Designing a minibinder for a DUF4402 domain-containing protein

This site poses a mixed chemical problem: a binder must cover nonpolar side chains while accommodating glycine-rich loops, whose backbone groups need hydrogen bonds from either protein or water. The target is a DUF4402 domain-containing protein from Erythrobacter sp. YT30, and the sequence may represent one domain of it. All structures and binding effects here are computed; none is measured.

Target sequence: MLAGMFPRLRILPALPLILLMVPTGSYPATAQPRSDEPSVRVIPNRELSFGTFMVFGSGSRTISARGAVSDQGVVALEGARTRPARFTILYDKGRGKNDAIDVSVEIVISTPSIVRENGVSAHLSAFQTDLPGYGRVSTGQVLKLRIDNCRSRRCSRSFNVGGQLHVTRQFGGSNIVVPIELDARVVAVDPI

Starting binder, 64 residues: MLEVFEEVLEEFPDLAPVMGSDEPPTPEQRERFKEFVREFIRRLRERGLLSEQKRRIMERFLRQ

Co-folded model of the target and the binder:
Amino acid sequence: MLAGMFPRLRILPALPLILLMVPTGSYPATAQPRSDEPSVRVIPNRELSFGTFMVFGSGSRTISARGAVSDQGVVALEGARTRPARFTILYDKGRGKNDAIDVSVEIVISTPSIVRENGVSAHLSAFQTDLPGYGRVSTGQVLKLRIDNCRSRRCSRSFNVGGQLHVTRQFGGSNIVVPIELDARVVAVDPI
Amino acid sequence: MLEVFEEVLEEFPDLAPVMGSDEPPTPEQRERFKEFVREFIRRLRERGLLSEQKRRIMERFLRQ
């Protein structure tokens, strides 16, 4: 059930579909760094959304990094869209700086181990990304990526994050958005 | 499919609070869920919205 359709569900007494709208809650504070210092930021372009479906005891839904969906034991209700998450890692050299560099960044992707909401218990078994060498990653795993050939003040690299959601529910509909936390740290800056 | 689901639930208003509960359903509530699913299947079939995959999943539930 889409969030924008929630008023009609109120009339149905009943939130017959228990929409698991996980709030877009916590991504890192966007403290503005001083403009003369280098910085790295994580921009959450899109949340990982598993859409709307019914579960009968247990089942799973898999969203690939490219957006392909595979279901086992769930019935899609075609409400909310299914979407992999997308993140952009943005490196800023600081005001007035255009030195040609390669940037090495370490990334950790994490999520709550269990998502529980209104009669549903769910967890992700793993993440999937479209980063080379990181097609499957675990929560807490350190990913090493580079932003090569950075010749502007700001440069970035984007990637998608999907996963397999395992859901347990006696009966009912679910609309699940999984909160993804991503931390990034610069570990090297190399002149070209 | 969402519209059909909502239509059927209007005729099963007792199930709305059960579906939002964190507690496991009673055996009586479970049988009530099966009645809901039978009606849902019937209406989906009437409208040509029942795929083979979805039918198999729901009918498996009905046999439990």

Each step makes substitutions in the incumbent, the best binder so far, and is compared with it. Residues belong to the binder unless marked as the target's.

1. Q: Loop residue P25 rests against target Q170. What does P25->V do?

A: The substitution is predicted to be neutral, and the starting design remains the incumbent. Valine keeps the contact and adds a hydrogen bond from its backbone to target Q170, evidently too little to matter here.

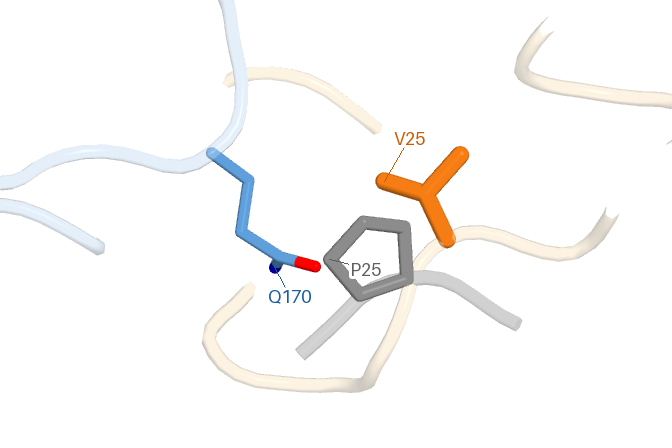
P25->V beside target Q170, with the old side chain in gray, the new one in orange and the target in blue. The close-ups each come from a single predicted structure, whose polar contacts are dashed; only those that persist from model to model count as bonds in the text.

2. Q: F5, in helix 1, lies against target M54 and L77. How does F5->Y fare?

A: Predicted affinity rises, and Y5 enters the incumbent. Tyrosine keeps both contacts, reaches target M5 and hydrogen-bonds to the backbone of target G173. Its hydroxyl probably supplies a polar partner while the ring goes on covering nonpolar surface.

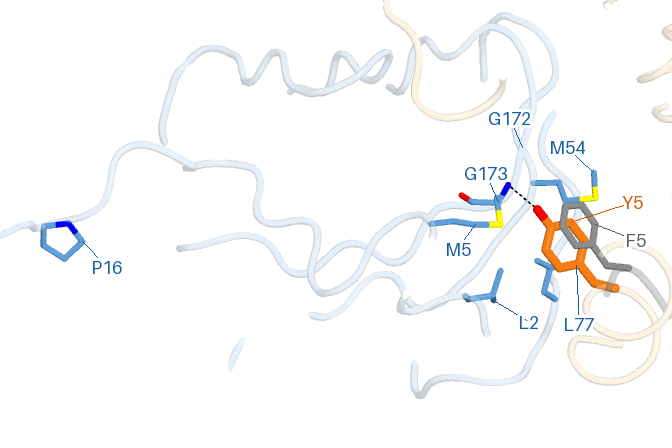
F5->Y among target M5, M54, L77 and G173.

3. Q: Y5 bonds to target G173, while K54 in helix 4 touches target V75 and forms a salt bridge with target E78. What follows from Y5->F with K54->N?

A: The pair underperforms in silico. F5 loses the hydrogen bond and the target M5 contact; N54 retains target V75 but cannot form a salt bridge. Undoing step 2 could explain the decline, so the lysine's contribution is unresolved.

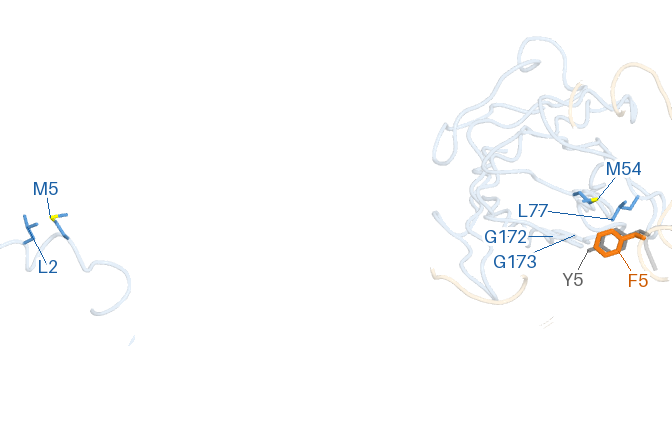
Y5->F near target M54, L77 and G173.

4. Q: G20 in helix 2 grazes target N118, G119 and R169, and F36 in helix 3 contacts target F171. How do G20->Y and F36->Y compare?

A: Together they are predicted to be deleterious. Y20 meets target R169 and Y36 keeps target F171, but the K54 salt bridge and L2's contact with target G79 disappear. Bulk replacing glycine or a poorly placed hydroxyl could be responsible.

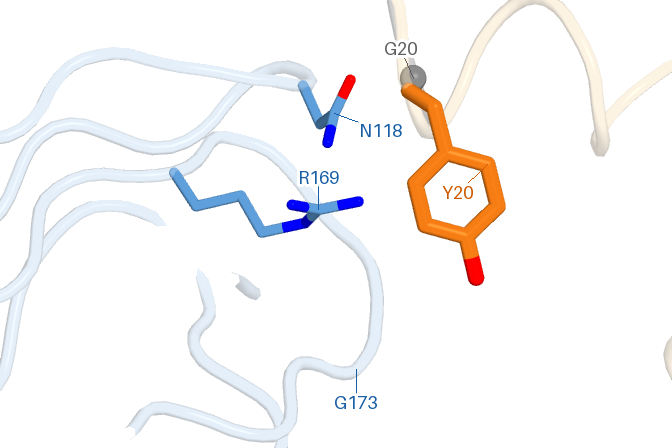
G20->Y with target N118, R169 and G173.

5. Q: The N-terminal M1 leans on target L77. What is the effect of M1->I?

A: Predicted affinity holds steady, and M1 stays. Isoleucine touches target L77 and also E78, suggesting that a similarly sized aliphatic group can do the same job.

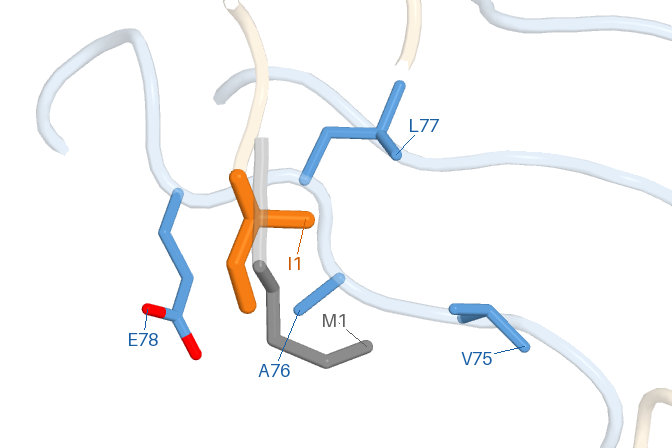
M1->I alongside target V75, A76, L77 and E78.

6. Q: V18 in helix 2 has no persistent target contact, and P25 touches target Q170. What happens with V18->A and P25->V?

A: The variant performs like the incumbent in silico and is not kept. A18 remains uninvolved, and V25 touches target Q170, this time without a hydrogen bond. Neither side-chain change seems to matter much.

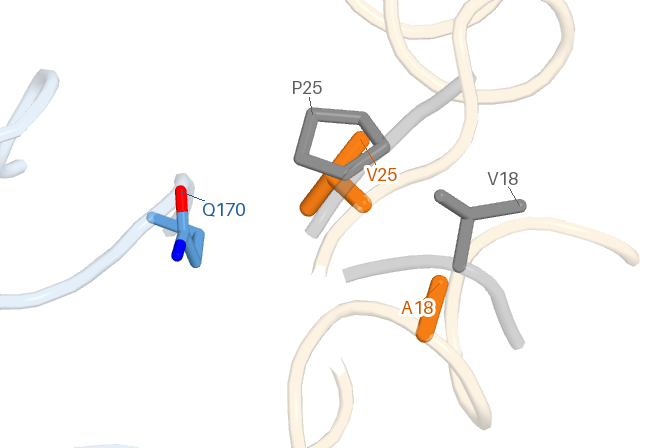
V18->A and P25->V, with target Q170.

7. Q: L2 in helix 1 contacts target L77 and G79 and shares a backbone-to-backbone hydrogen bond with that leucine. F40 in helix 3 covers target M54 and L77. What comes of L2->R with F40->Y?

A: Predicted affinity falls steeply. Y40 keeps its partners, but R2 has no stable contact and the binder shifts. M1 leaves target L77, F61 leaves target F171, the salt bridge breaks, and E3 approaches the like-charged target E78. Either substitution may bring unwelcome polarity to the patch around target L77.

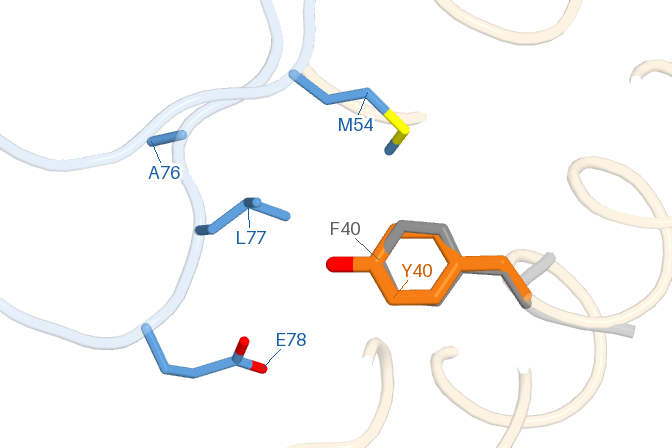
F40->Y near target M54, A76, L77 and E78.

8. Q: L2 has those same ties to target L77 and G79. What does L2->D do alone?

A: It is predicted to be deleterious. Aspartate touches target L77 and E78, hydrogen-bonding to the latter's backbone through both its own backbone and its side chain. The original backbone bond, M1's contact and the salt bridge are lost. The new bonds probably cannot repay placing a carboxylate beside a leucine and a glutamate.

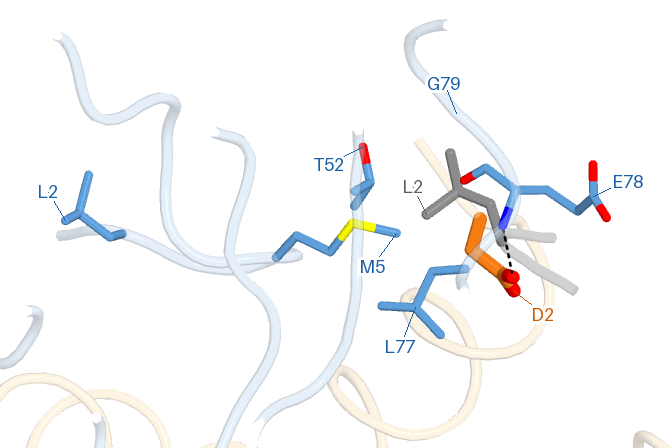
L2->D beside target L77, E78 and G79.

9. Q: Y5 bonds to target G173. M19 in helix 2 touches target M5, F171 and G172, and its backbone bonds to target R169. How do Y5->F and M19->A fare?

A: They underperform by a wide margin in silico. F5 touches target M54, L77 and G172 without the hydrogen bond, while A19 only skims target N118, G119 and F171. The salt bridge and L2's contact with target G79 also go. Losing methionine's reach plausibly compounds the loss of the hydroxyl.

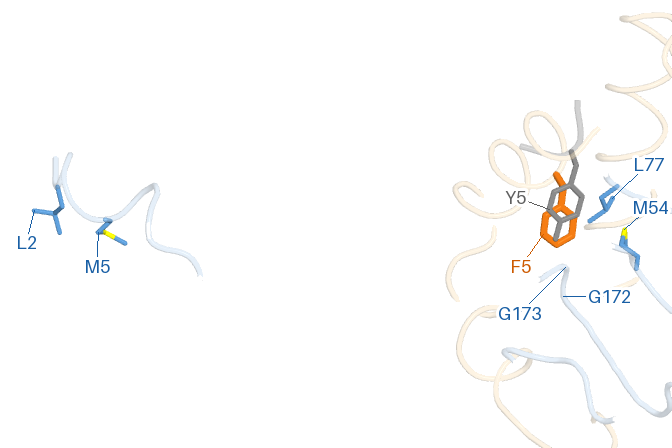
Y5->F with target M54, L77, G172 and G173.

10. Q: M1 contacts target L77. What is the result of M1->F?

A: Predicted affinity drops sharply. The ring spreads over target V75, A76 and L77, while L2 loses target G79. These contacts hardly explain so large a decline, though a rigid ring may fit less well than methionine or isoleucine.

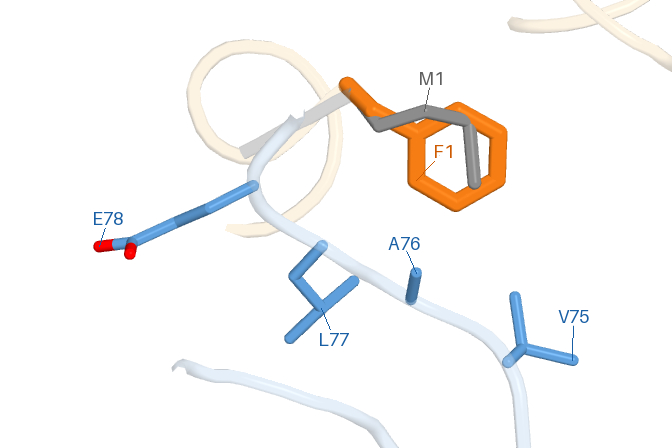
M1->F against target V75, A76 and L77.

11. Q: In the loop after helix 2, E23 makes no lasting target contact and P25 touches target Q170. What do E23->Q and P25->A bring?

A: The pair is predicted to be beneficial, and both join Y5 in the incumbent. The backbones of Q23, A25 and V18 now hydrogen-bond to target Q170, and F33 gains contact with it. Removing a charge and a proline may let the loop settle around this glutamine, but neither substitution is tested alone.

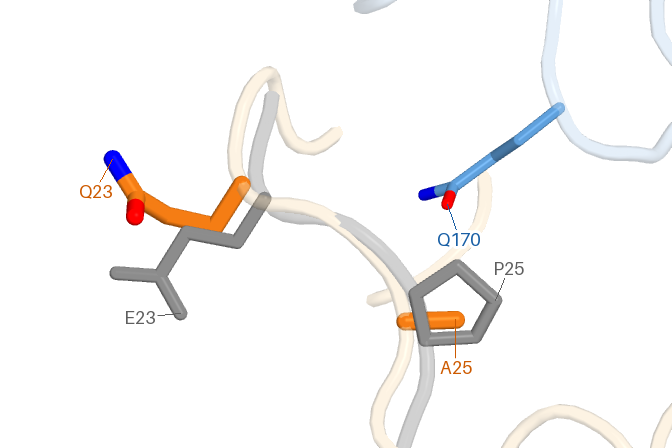
E23->Q and P25->A around target Q170.

12. Q: M19 touches target F171 and G172 and bonds through its backbone to target R169; A25's backbone bonds to target Q170. What about M19->L with A25->S?

A: This variant underperforms in silico. L19 retains only target F171, and S25 scarcely reaches target Q170. S21 and K54 gain hydrogen bonds, but G20 loses a backbone bond to target G119 and F33 leaves target Q170. Branched leucine may fit less well than methionine, although serine could share the blame.

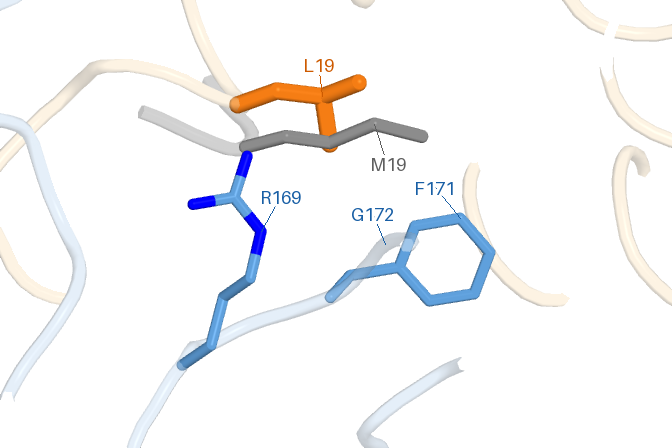
M19->L near target R169, F171 and G172, with the old binder overlaid on the new pose.

13. Q: F33 in helix 3 contacts target Q170 and F171. How does F33->I perform?

A: Predicted affinity falls. Isoleucine keeps only target F171, and V18 and Q23 lose their bonds to target Q170, despite new contacts from L15 and V37. The broad ring may help hold the glutamine where the loop can reach it.

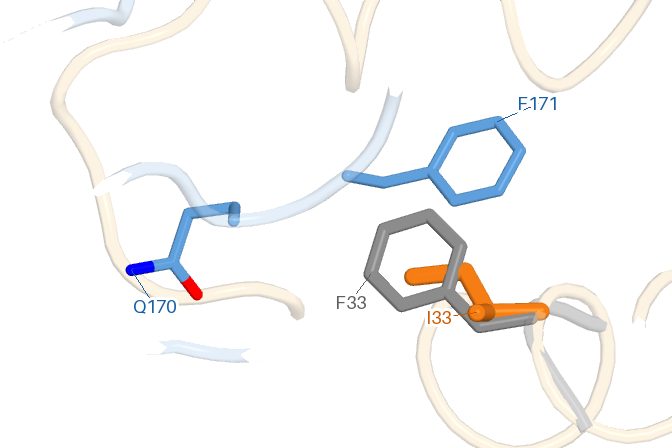
F33->I beside target Q170 and F171, with the old binder overlaid on the new pose.

14. Q: I57 in helix 4 sits against target F56, G73 and V75. What does I57->V change?

A: The predicted effect is neutral, so I57 stays. Valine keeps all three partners, which probably explains the tolerance. L2 gains target E78, while the salt bridge, G20's bond and F33's contact with target Q170 vanish, suggesting that none of these three is essential.

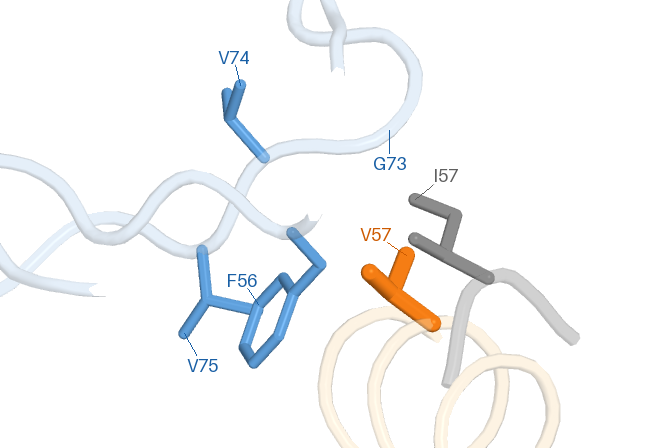
I57->V among target F56, G73, V74 and V75.

15. Q: Loop residue P24 only brushes target Q170. What follows from P24->L?

A: It is predicted to be strongly deleterious. Leucine finds no steady partner and the binder moves, losing V18's bond to target Q170, G20's bond to target G119 and M19's contact with target F171. Proline's constrained backbone likely shapes the loop for its neighbors.

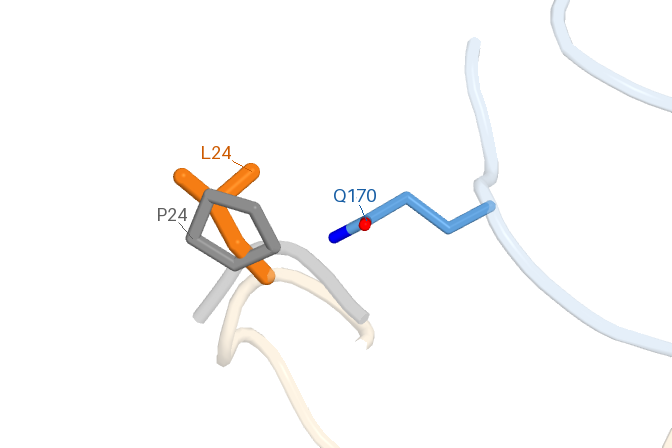
P24->L near target Q170.

16. Q: P24 lightly touches target Q170, and M58 in helix 4 contacts target F56. How do P24->T and M58->F fare?

A: The pair greatly underperforms in silico. T24 grazes target R169 and F58 covers target M54, F56 and V75, but the binder shifts. Despite other new contacts, L2, M19 and G20 lose their backbone hydrogen bonds. Given step 15, losing proline may suffice to explain this, leaving the effect of F58 uncertain.

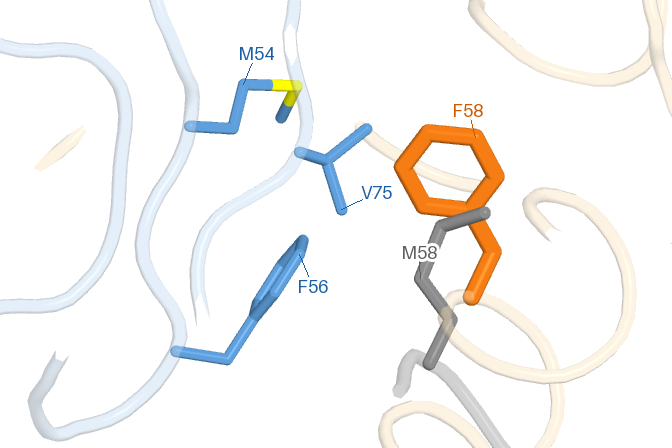
M58->F against target M54, F56 and V75.

17. Q: The backbone of loop residue Q23 hydrogen-bonds to target Q170. What does Q23->Y do?

A: Predicted affinity declines. Tyrosine makes only glancing contact with target R169, and the binder repositions. P17 meets target G172 and V18 engages target F171, but all three loop-region bonds to target Q170 and M19's bond to target R169 are lost. A bulky ring apparently disturbs the backbone arrangement.

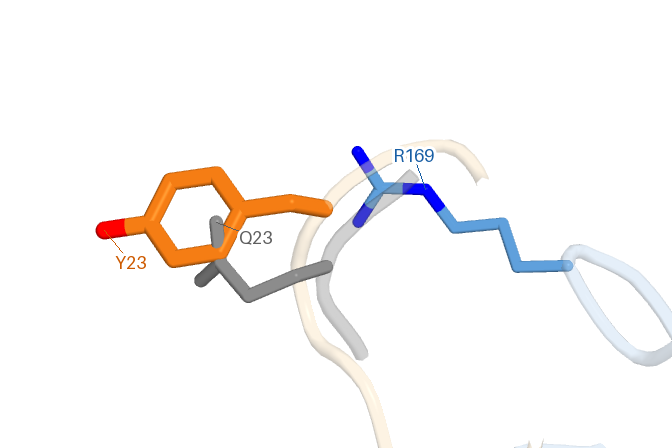
Q23->Y near target R169, with the old binder overlaid on the new pose.

The best design overall comes from step 11 and carries F5->Y, E23->Q and P25->A. It far outperforms the starting binder in silico, and its interface is predicted with confidence.

Final binder: MLEVYEEVLEEFPDLAPVMGSDQPATPEQRERFKEFVREFIRRLRERGLLSEQKRRIMERFLRQ

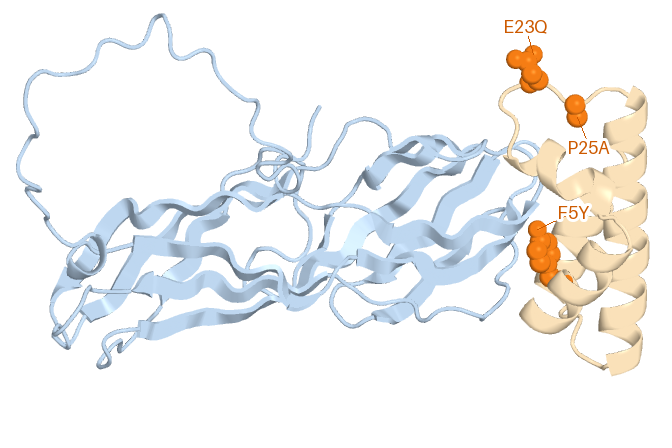
The final complex, with the target in pale blue, the binder in pale orange and the substituted side chains as orange spheres.

For this target, the predictions favor nonpolar coverage combined with well-placed backbone hydrogen bonds. Around target M54 and L77, they favor methionine or isoleucine at binder position 1, leucine at 2 and tyrosine at 5, whose hydroxyl reaches target G173, with F40 alongside. Target F171 is covered by M19, F33, F36, V37 and F61, and the aromatic ring at 33 does better than isoleucine. Target F56 meets M58, F61 and either isoleucine or valine at 57. Around target Q170, the favored loop combines Q23, P24 and A25.

The predictions disfavor charge at position 2, an aromatic ring at 1 or 23, and replacing P24. Variants that replace M19 also do poorly, though always with a second substitution. Extra contacts alone are an unreliable guide, especially when they come with a shifted binder and lost backbone bonds.